# Side-chain substitutions in a minibinder against a cysteine methyltransferase

The target is a cysteine methyltransferase from Bacillota.

Target sequence: MTRRELAELCLAFPDSYEDAPFHDPNWTVIRHRSNRKCFAMIYERSGNLCINLKCDPMRADFLCKVYEGIDPGYHMNKQHWITVIPDSDVPLDELYDILRESYERTRTHPRRAKKEEGEAT

Starting binder: GAAERERRYQRILRLLRKIVAILRRQARSEEGRARMRRYLNRAMQLYMSYERAVARGPEAEDEAQRELIAILEEILREITQ

Here is the predicted structure of the unmutated complex.
């Protein structure tokens, strides 16, 4: 999977946009247009394409244990973020499910218009 | 003691990884993918229950490890029949 293909997978979600927060070409951030919260961060590290996704802490711990291609979030709150290597033992369906969870956990819900603690630029 | 808990923990990880690998090979149809989701959800809930037992102390951890291993072995038998 290429970096552009991964970014396009993220951008297929409604009201998403691509951002470059630090003038660092190695980091691409995907955000909700409505609240500007990040739900995906794409970068390359040690020869691997990587994506950081927000995940339920209990699910995150489980996923890190069963997949070699999933680690605690690089440069993120490790309890709430994981790093996934798309070209790994993680099947594409699982990657998409994790990405969908990250999208849903970070968007504004009408019935839950409470402020969430999260990464901001 | 601590050595025995570590051995059981490593066995739990090996069982989980084996179960996931088998379920992934079977997940080529809609039925296979639904089956995979059911088993993975069950395994995740059992793992979380074990993690809570770790917080209660070594006796609770020992009991939870033995129970988790037995259930994971049964799952393994079910998916390899």
């Amino acid at each position: 999977m290429t970096r552009r293909e991964l970014a396009e997978l993220c951008l297929a979600f409604p009201d998403s946009y691509e951002d470059a927060p630090f003038h660092d070409p190695n980091w691409t951030v995907i955000r909700h247009r409505s609240n500007r919260k990040c739900f995906a961060m794409i970068y390359e590290r040690s020869g691997n394409l990587c994506i950081n996704l927000k995940c339920d802490p209990m699910r995150a711990d489980f996923l890190c244990k069963v997949y070699e291609g999933i680690d605690p979030g690089y440069h993120m709150n490790k309890q709430h973020w994981i790093t996934v290597i798309p070209d790994s033992d993680v099947p594409l369906d699982e990657l998409y499910d994790i990405l969908r969870e990250s999208y849903e956990r970070t968007r504004t819900h009408p019935r839950r218009a409470k402020k969430e603690e999260g990464e901001a630029t | 003691g601590a050595a025995e808990r570590e051995r059981r923990y490593q066995r739990i990880l090996r069982l989980l990884r084996k179960i996931v690998a088998i379920l992934r090979r079977q997940a080529r149809s809609e039925e296979g993918r639904a089956r995979m989701r059911r088993y993975l959800n069950r395994a995740m809930q059992l793992y979380m229950s074990y993690e809570r037992a770790v917080a209660r102390g070594p006796e609770a951890e020992d009991e939870a490890q033995r129970e988790l291993i037995a259930i994971l072995e049964e799952i393994l038998r079910e998916i390899t029949q």

All structures and binding effects here are predictions from computer-modelled interfaces, not measurements.

## 1. R17→Y and Y47→E

The R17→Y, Y47→E variant is predicted to be a weaker binder than the starting design, our first baseline. Originally, R17 on binder helix 1 hydrogen-bonds to the backbone of target K65, while Y47 on helix 2 rests against target F62 and K65. The variant cannot be placed reliably on the target, and neither substitution can be blamed alone.

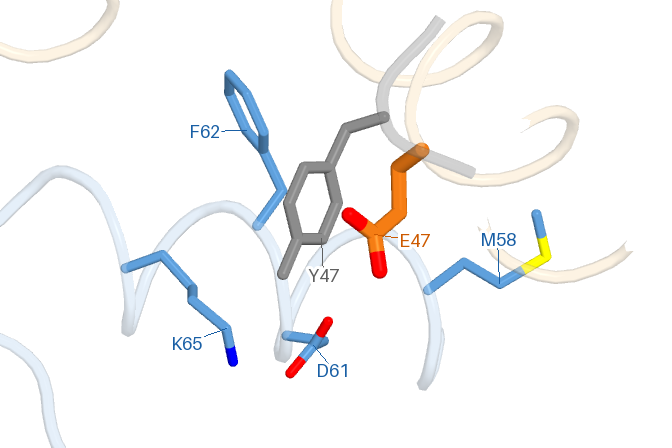
Y47→E laid onto the baseline pose, with the old side chain gray, the new one orange, and target M58, D61, F62 and K65 blue. Each close-up shows one of several predicted models, with close polar atoms joined by dashes; the text counts only contacts that most of the models share.

## 2. R17→V

The R17→V form is predicted to grip the target about as tightly as the baseline, which stays in place. Valine gives up the backbone hydrogen bond and only grazes target K65, while binder M48 and E51 gain contacts with target R59 and D61, respectively. The hydrogen bond appears dispensable, or else these gains offset its loss.

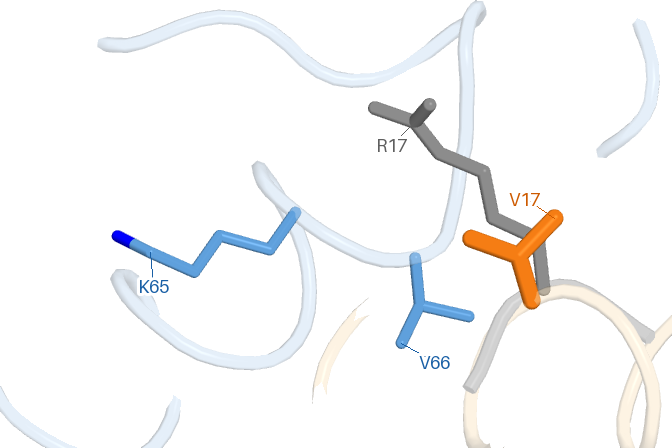
R17→V beside target K65 and V66.

## 3. Y47→W

For the Y47→W variant, we'd expect binding on par with the baseline's, so tyrosine stays. Tryptophan keeps the contacts with target F62 and K65 and adds a hydrogen bond to target D61. Either aromatic ring seems to serve, and an extra hydrogen bond need not bring a net gain.

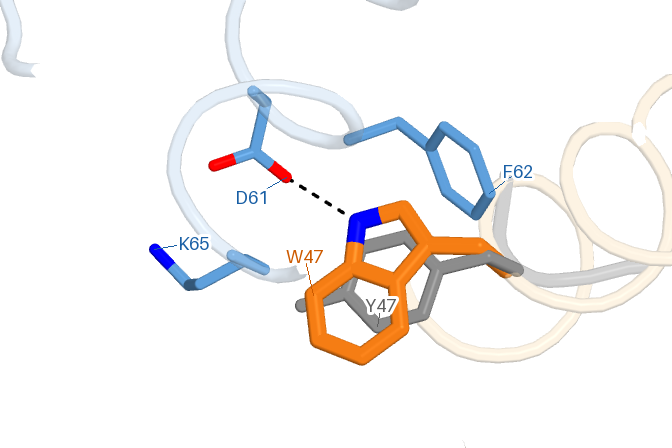
Y47→W with target D61, F62 and K65.

## 4. L40→N

The binder bearing L40→N is predicted to engage the target less tightly than the baseline does. L40, on helix 2, only brushes target F62, yet with asparagine there is no dependable bound arrangement. A polar amide may be poorly suited to the edge of a hydrophobic patch.

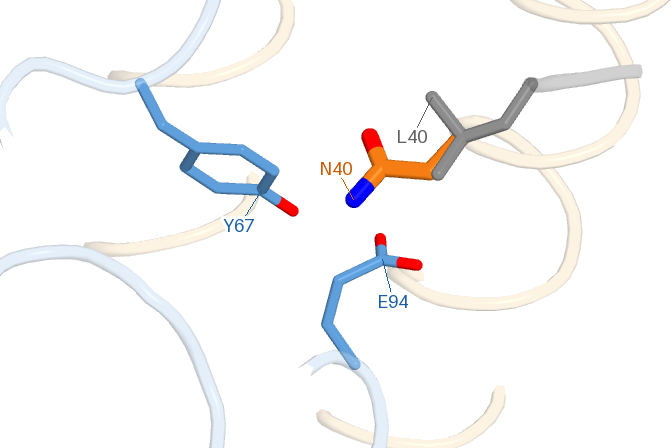
L40→N with target Y67 and E94.

## 5. Y9→D and L40→I

The complex with the Y9→D, L40→I variant is computed to be tighter than the baseline's, and both substitutions carry forward. On helix 1, Y9 lay against target K65, whereas aspartate has no lasting contact. At position 40, leucine's glancing touch becomes isoleucine's packing against target F62 and V66. That hydrophobic fit is a plausible cause, but neither substitution is tested alone.

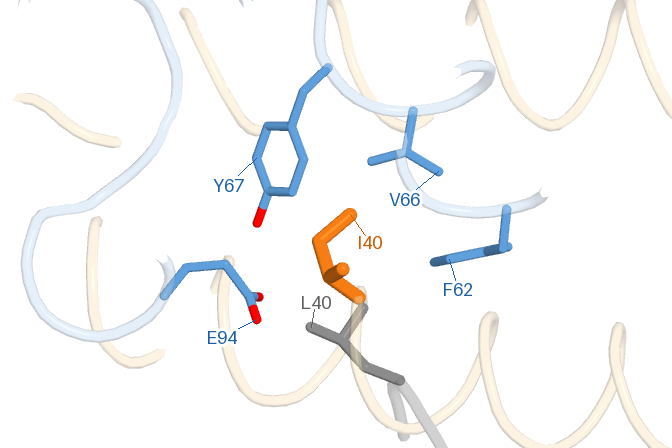
L40→I with target F62, V66, Y67 and E94.

## 6. E51→L

Following E51→L, the binder is expected to bind much more tightly, and this becomes the baseline. Glutamate on helix 2 touched target M58 but held its negative charge near target D61. Leucine keeps the M58 contact without the charge, so it probably relieves repulsion while giving the methionine a more compatible neighbour.

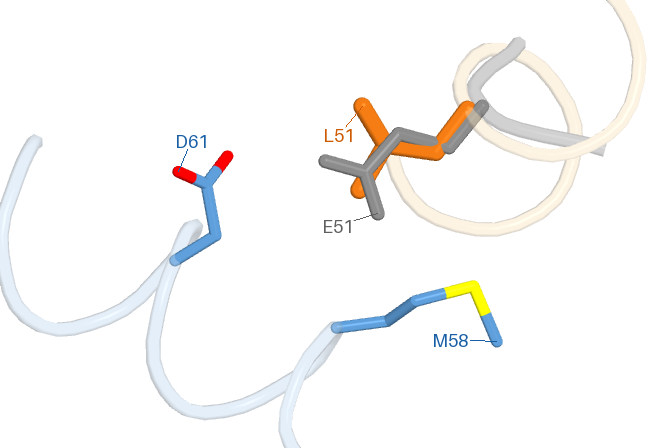
E51→L beside target M58 and D61.

## 7. R17→E and V20→F

The R17→E, V20→F variant is predicted to be a far weaker binder than the baseline. Glutamate loses the hydrogen bond to target K65 and finds no steady partner. One turn along helix 1, phenylalanine reaches target F62 as well as valine's partner V66, but binder L16 loses target F62 and binder M36 loses target P91. The ring may crowd its neighbours, though the charge reversal could also account for the result.

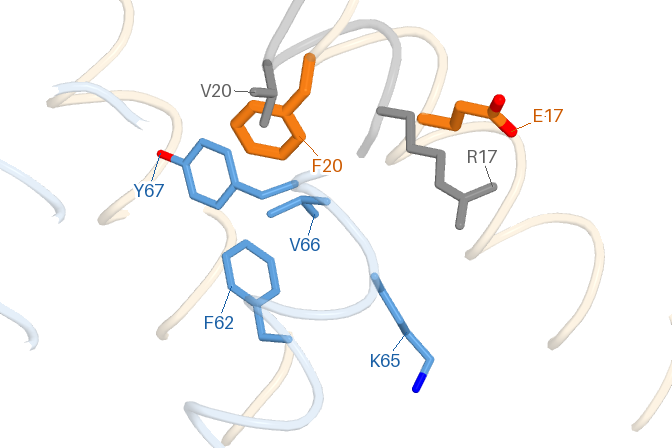
V20→F and R17→E with target F62, K65, V66 and Y67.

## 8. L13→G

The L13→G form is modelled as gripping the target less tightly than the baseline. Leucine on helix 1 leans on target K65, which glycine hardly reaches. Binder D9 gains a salt bridge to that lysine, but binder Y47 trades its hydrogen bond to it for simple packing, and binder R52 leaves target M58. Glycine probably costs both contact surface and helix stability.

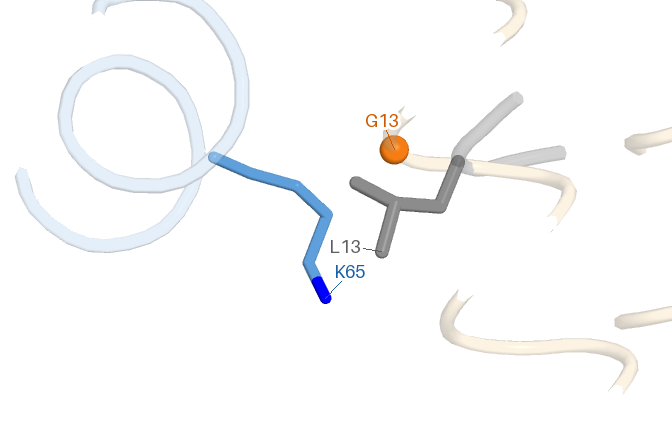
L13→G beside target K65.

## 9. L16→W

For the L16→W variant, we'd expect binding to be far weaker than the baseline's. L16, on helix 1, nestles against target F62 and V66, and tryptophan leaves the binder without a convincing position on the target. Its double ring is probably too large for the space.

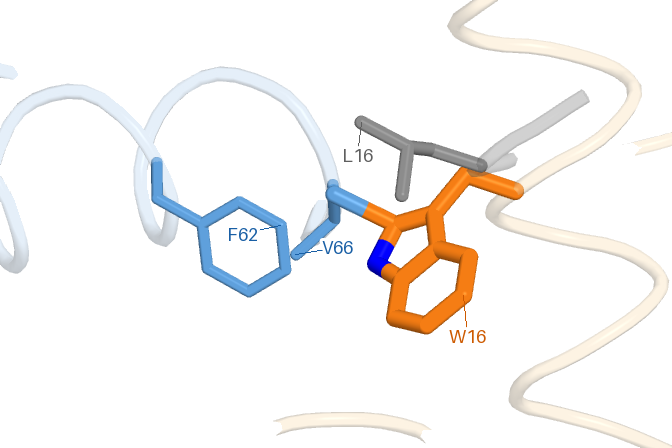
L16→W with target F62 and V66.

## 10. L51→M and R52→L

The binder bearing L51→M and R52→L is predicted to engage the target less tightly than the baseline does. Both helix 2 positions touch target M58 before and after, so the contacts do not explain the decline or assign it to either substitution.

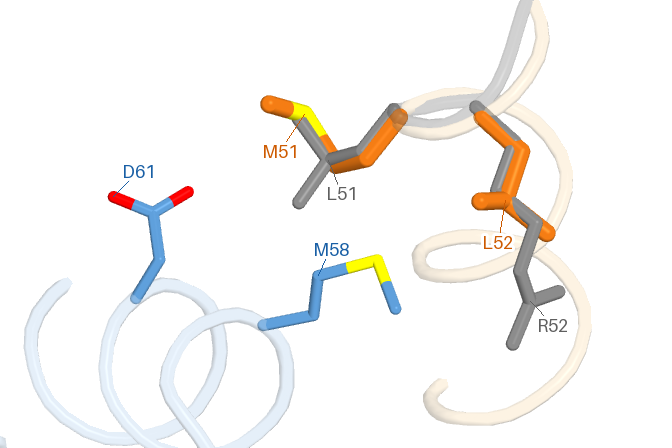
L51→M and R52→L with target M58 and D61.

## 11. R24→I

The complex with the R24→I variant is computed to be tighter than the baseline's, and the substitution carries forward. Arginine on helix 1 lay against D89 in a target loop, whereas isoleucine meets target P91. A compact hydrophobic side chain on a proline ring may make a better contact than the long, flexible arginine did.

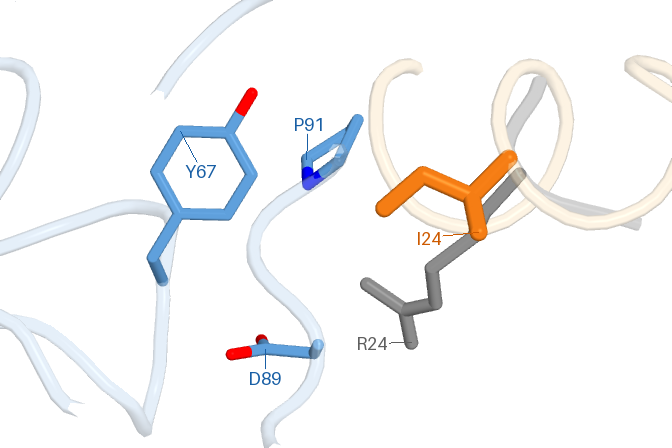
R24→I with target Y67, D89 and P91.

## 12. V20→L

Following V20→L, the binder is expected to bind less tightly than the new baseline. Both side chains sit against target V66 and Y67, so the contacts alone give no reason. The longer leucine may simply fit this spot less comfortably.

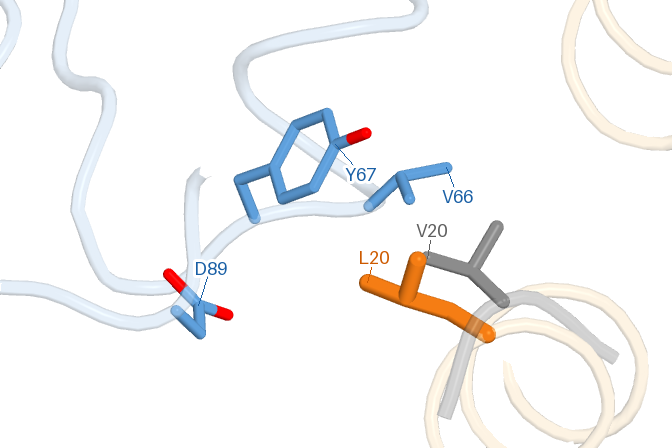
V20→L with target V66, Y67 and D89.

## 13. R17→E

The R17→E variant is predicted to be a far weaker binder than the baseline. Where arginine bonded to the backbone of target K65, glutamate yields no trustworthy complex. Since valine was tolerated, losing that bond is unlikely to be the whole cause. More probably, negative charge is unwelcome near the target's backbone carbonyl oxygens.

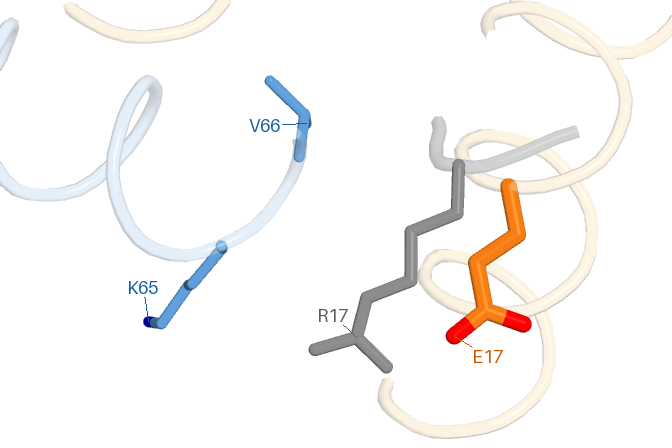
R17→E laid onto the baseline pose, beside target K65 and V66.

## 14. V20→W and M44→F

The V20→W, M44→F form is predicted to grip the target much less tightly. In the baseline, V20 meets target V66 and Y67, and M44 on helix 2 meets target R59 and F62. With both enlarged, the binder's placement becomes uncertain. Crowding would agree with the other variants at position 20, but M44→F may contribute too.

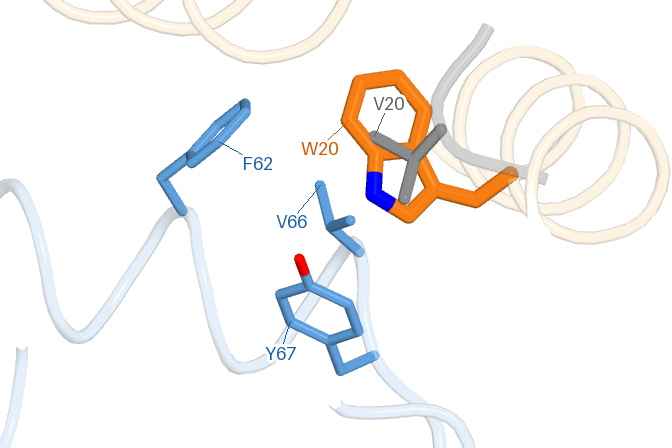
V20→W with target F62, V66 and Y67.

## 15. L13→Y

For the L13→Y variant, we'd expect binding roughly equal to the baseline's, so leucine stays. Tyrosine preserves the contact with target K65. Binder R17 gains a salt bridge to target E68, and binder I24 and Y47 gain packing against target Y67 and K65, respectively, without evident benefit. Taken with the glycine result, this suggests that position 13 needs some bulk but accepts different shapes.

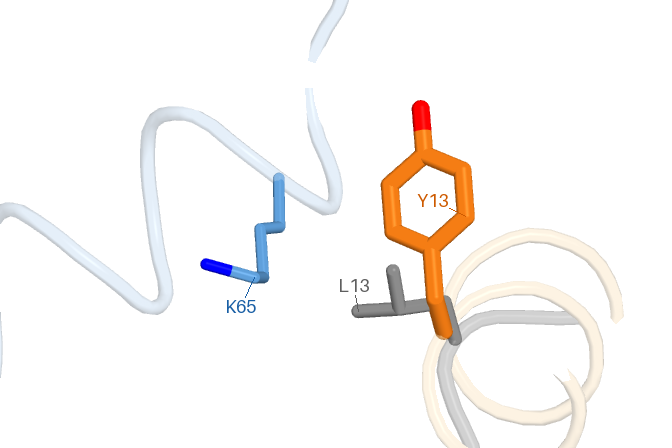
L13→Y beside target K65.

## 16. A43→R

The binder bearing A43→R is predicted to engage the target far less tightly than the baseline does. Alanine's methyl group on helix 2 sits directly against target F62, and arginine gives no reliable docking. There is probably no room for a long, charged side chain.

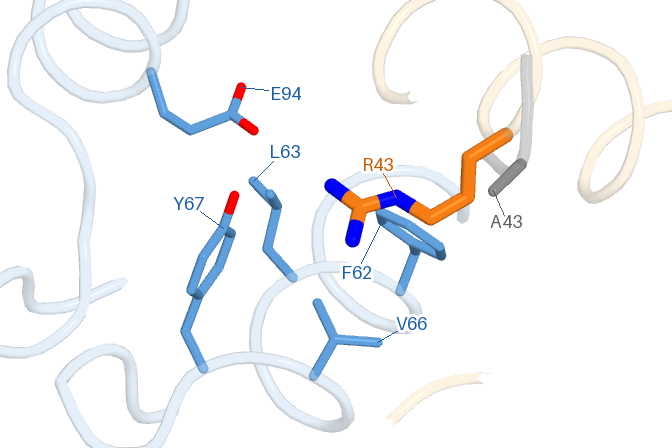
A43→R laid onto the baseline pose, with target F62, L63, V66, Y67 and E94.

## 17. L16→V

The complex with the L16→V variant is computed to be looser than the baseline's. Valine still touches target F62 but no longer reaches V66, and binder I40 also loses its contact with F62. The shorter side chain appears to underfill the site.

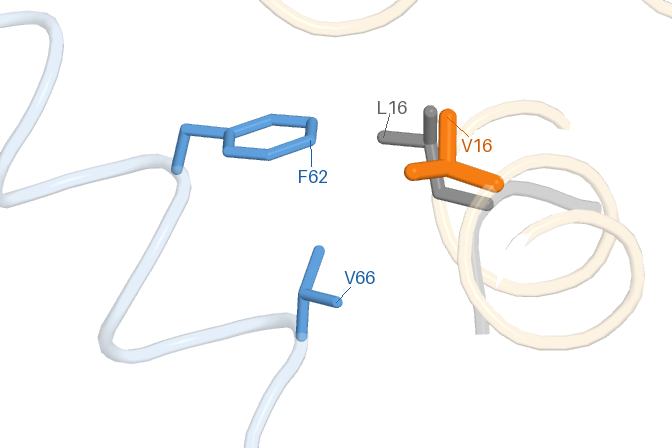
L16→V with target F62 and V66.

## 18. L16→Y

Following L16→Y, the binder is expected to bind much less tightly than the baseline. Leucine's fit against target F62 and V66 gives way to a complex that cannot be modelled with confidence. Alongside tryptophan and valine, this suggests a narrow size preference, with these aromatic rings too bulky and valine too short.

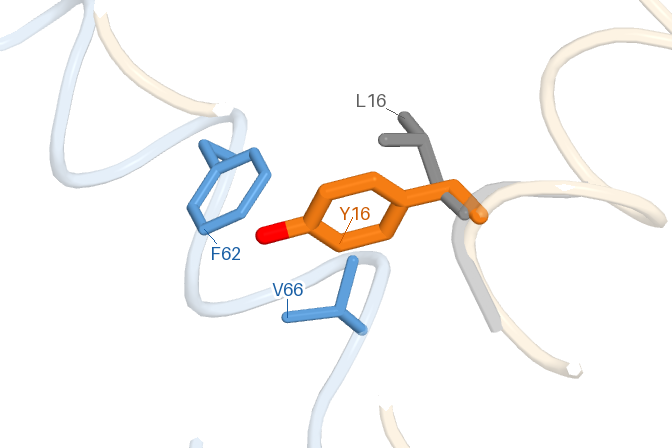
L16→Y laid onto the baseline pose, with target F62 and V66.

## What this target wants from a binder

The best design of the series carries Y9→D, R24→I, L40→I and E51→L. It is predicted to bind far better than the starting design, and its interface is modelled with confidence.

Final binder: GAAERERRDQRILRLLRKIVAILIRQARSEEGRARMRRYINRAMQLYMSYLRAVARGPEAEDEAQRELIAILEEILREITQ

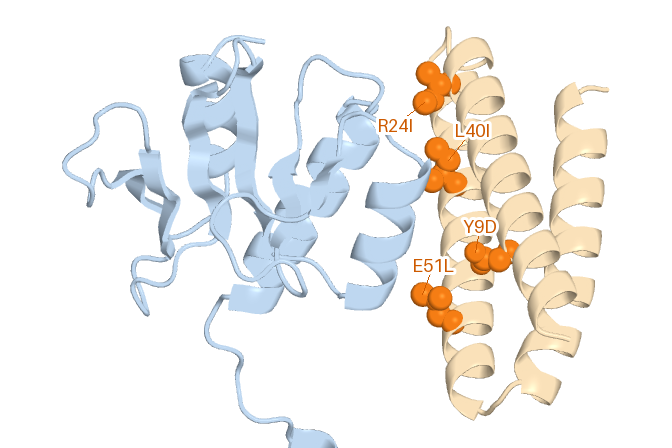
The final complex, with the target pale blue, the binder pale orange, and the side chains that differ from the start as orange spheres.

The predictions favor a closely fitted hydrophobic surface around target F62 and V66, supplied by binder L16, V20, I40, A43 and M44. Size matters here: leucine is preferred at 16, valine at 20 and alanine at 43. Position 40 favors a nonpolar residue, although isoleucine's advantage is seen only together with Y9→D. On either side of this core, the predictions favor aliphatic residues, with isoleucine at 24 against target P91 and leucine at 51 against target M58 and D61.

Around target K65 there is more freedom. The binder accepts leucine or tyrosine at 13, arginine or valine at 17, and tyrosine or tryptophan at 47. The predictions argue against negative charge at 17 or 51, glycine at 13, asparagine at 40, a shorter side chain at 16, and added bulk at 16, 20 or 43.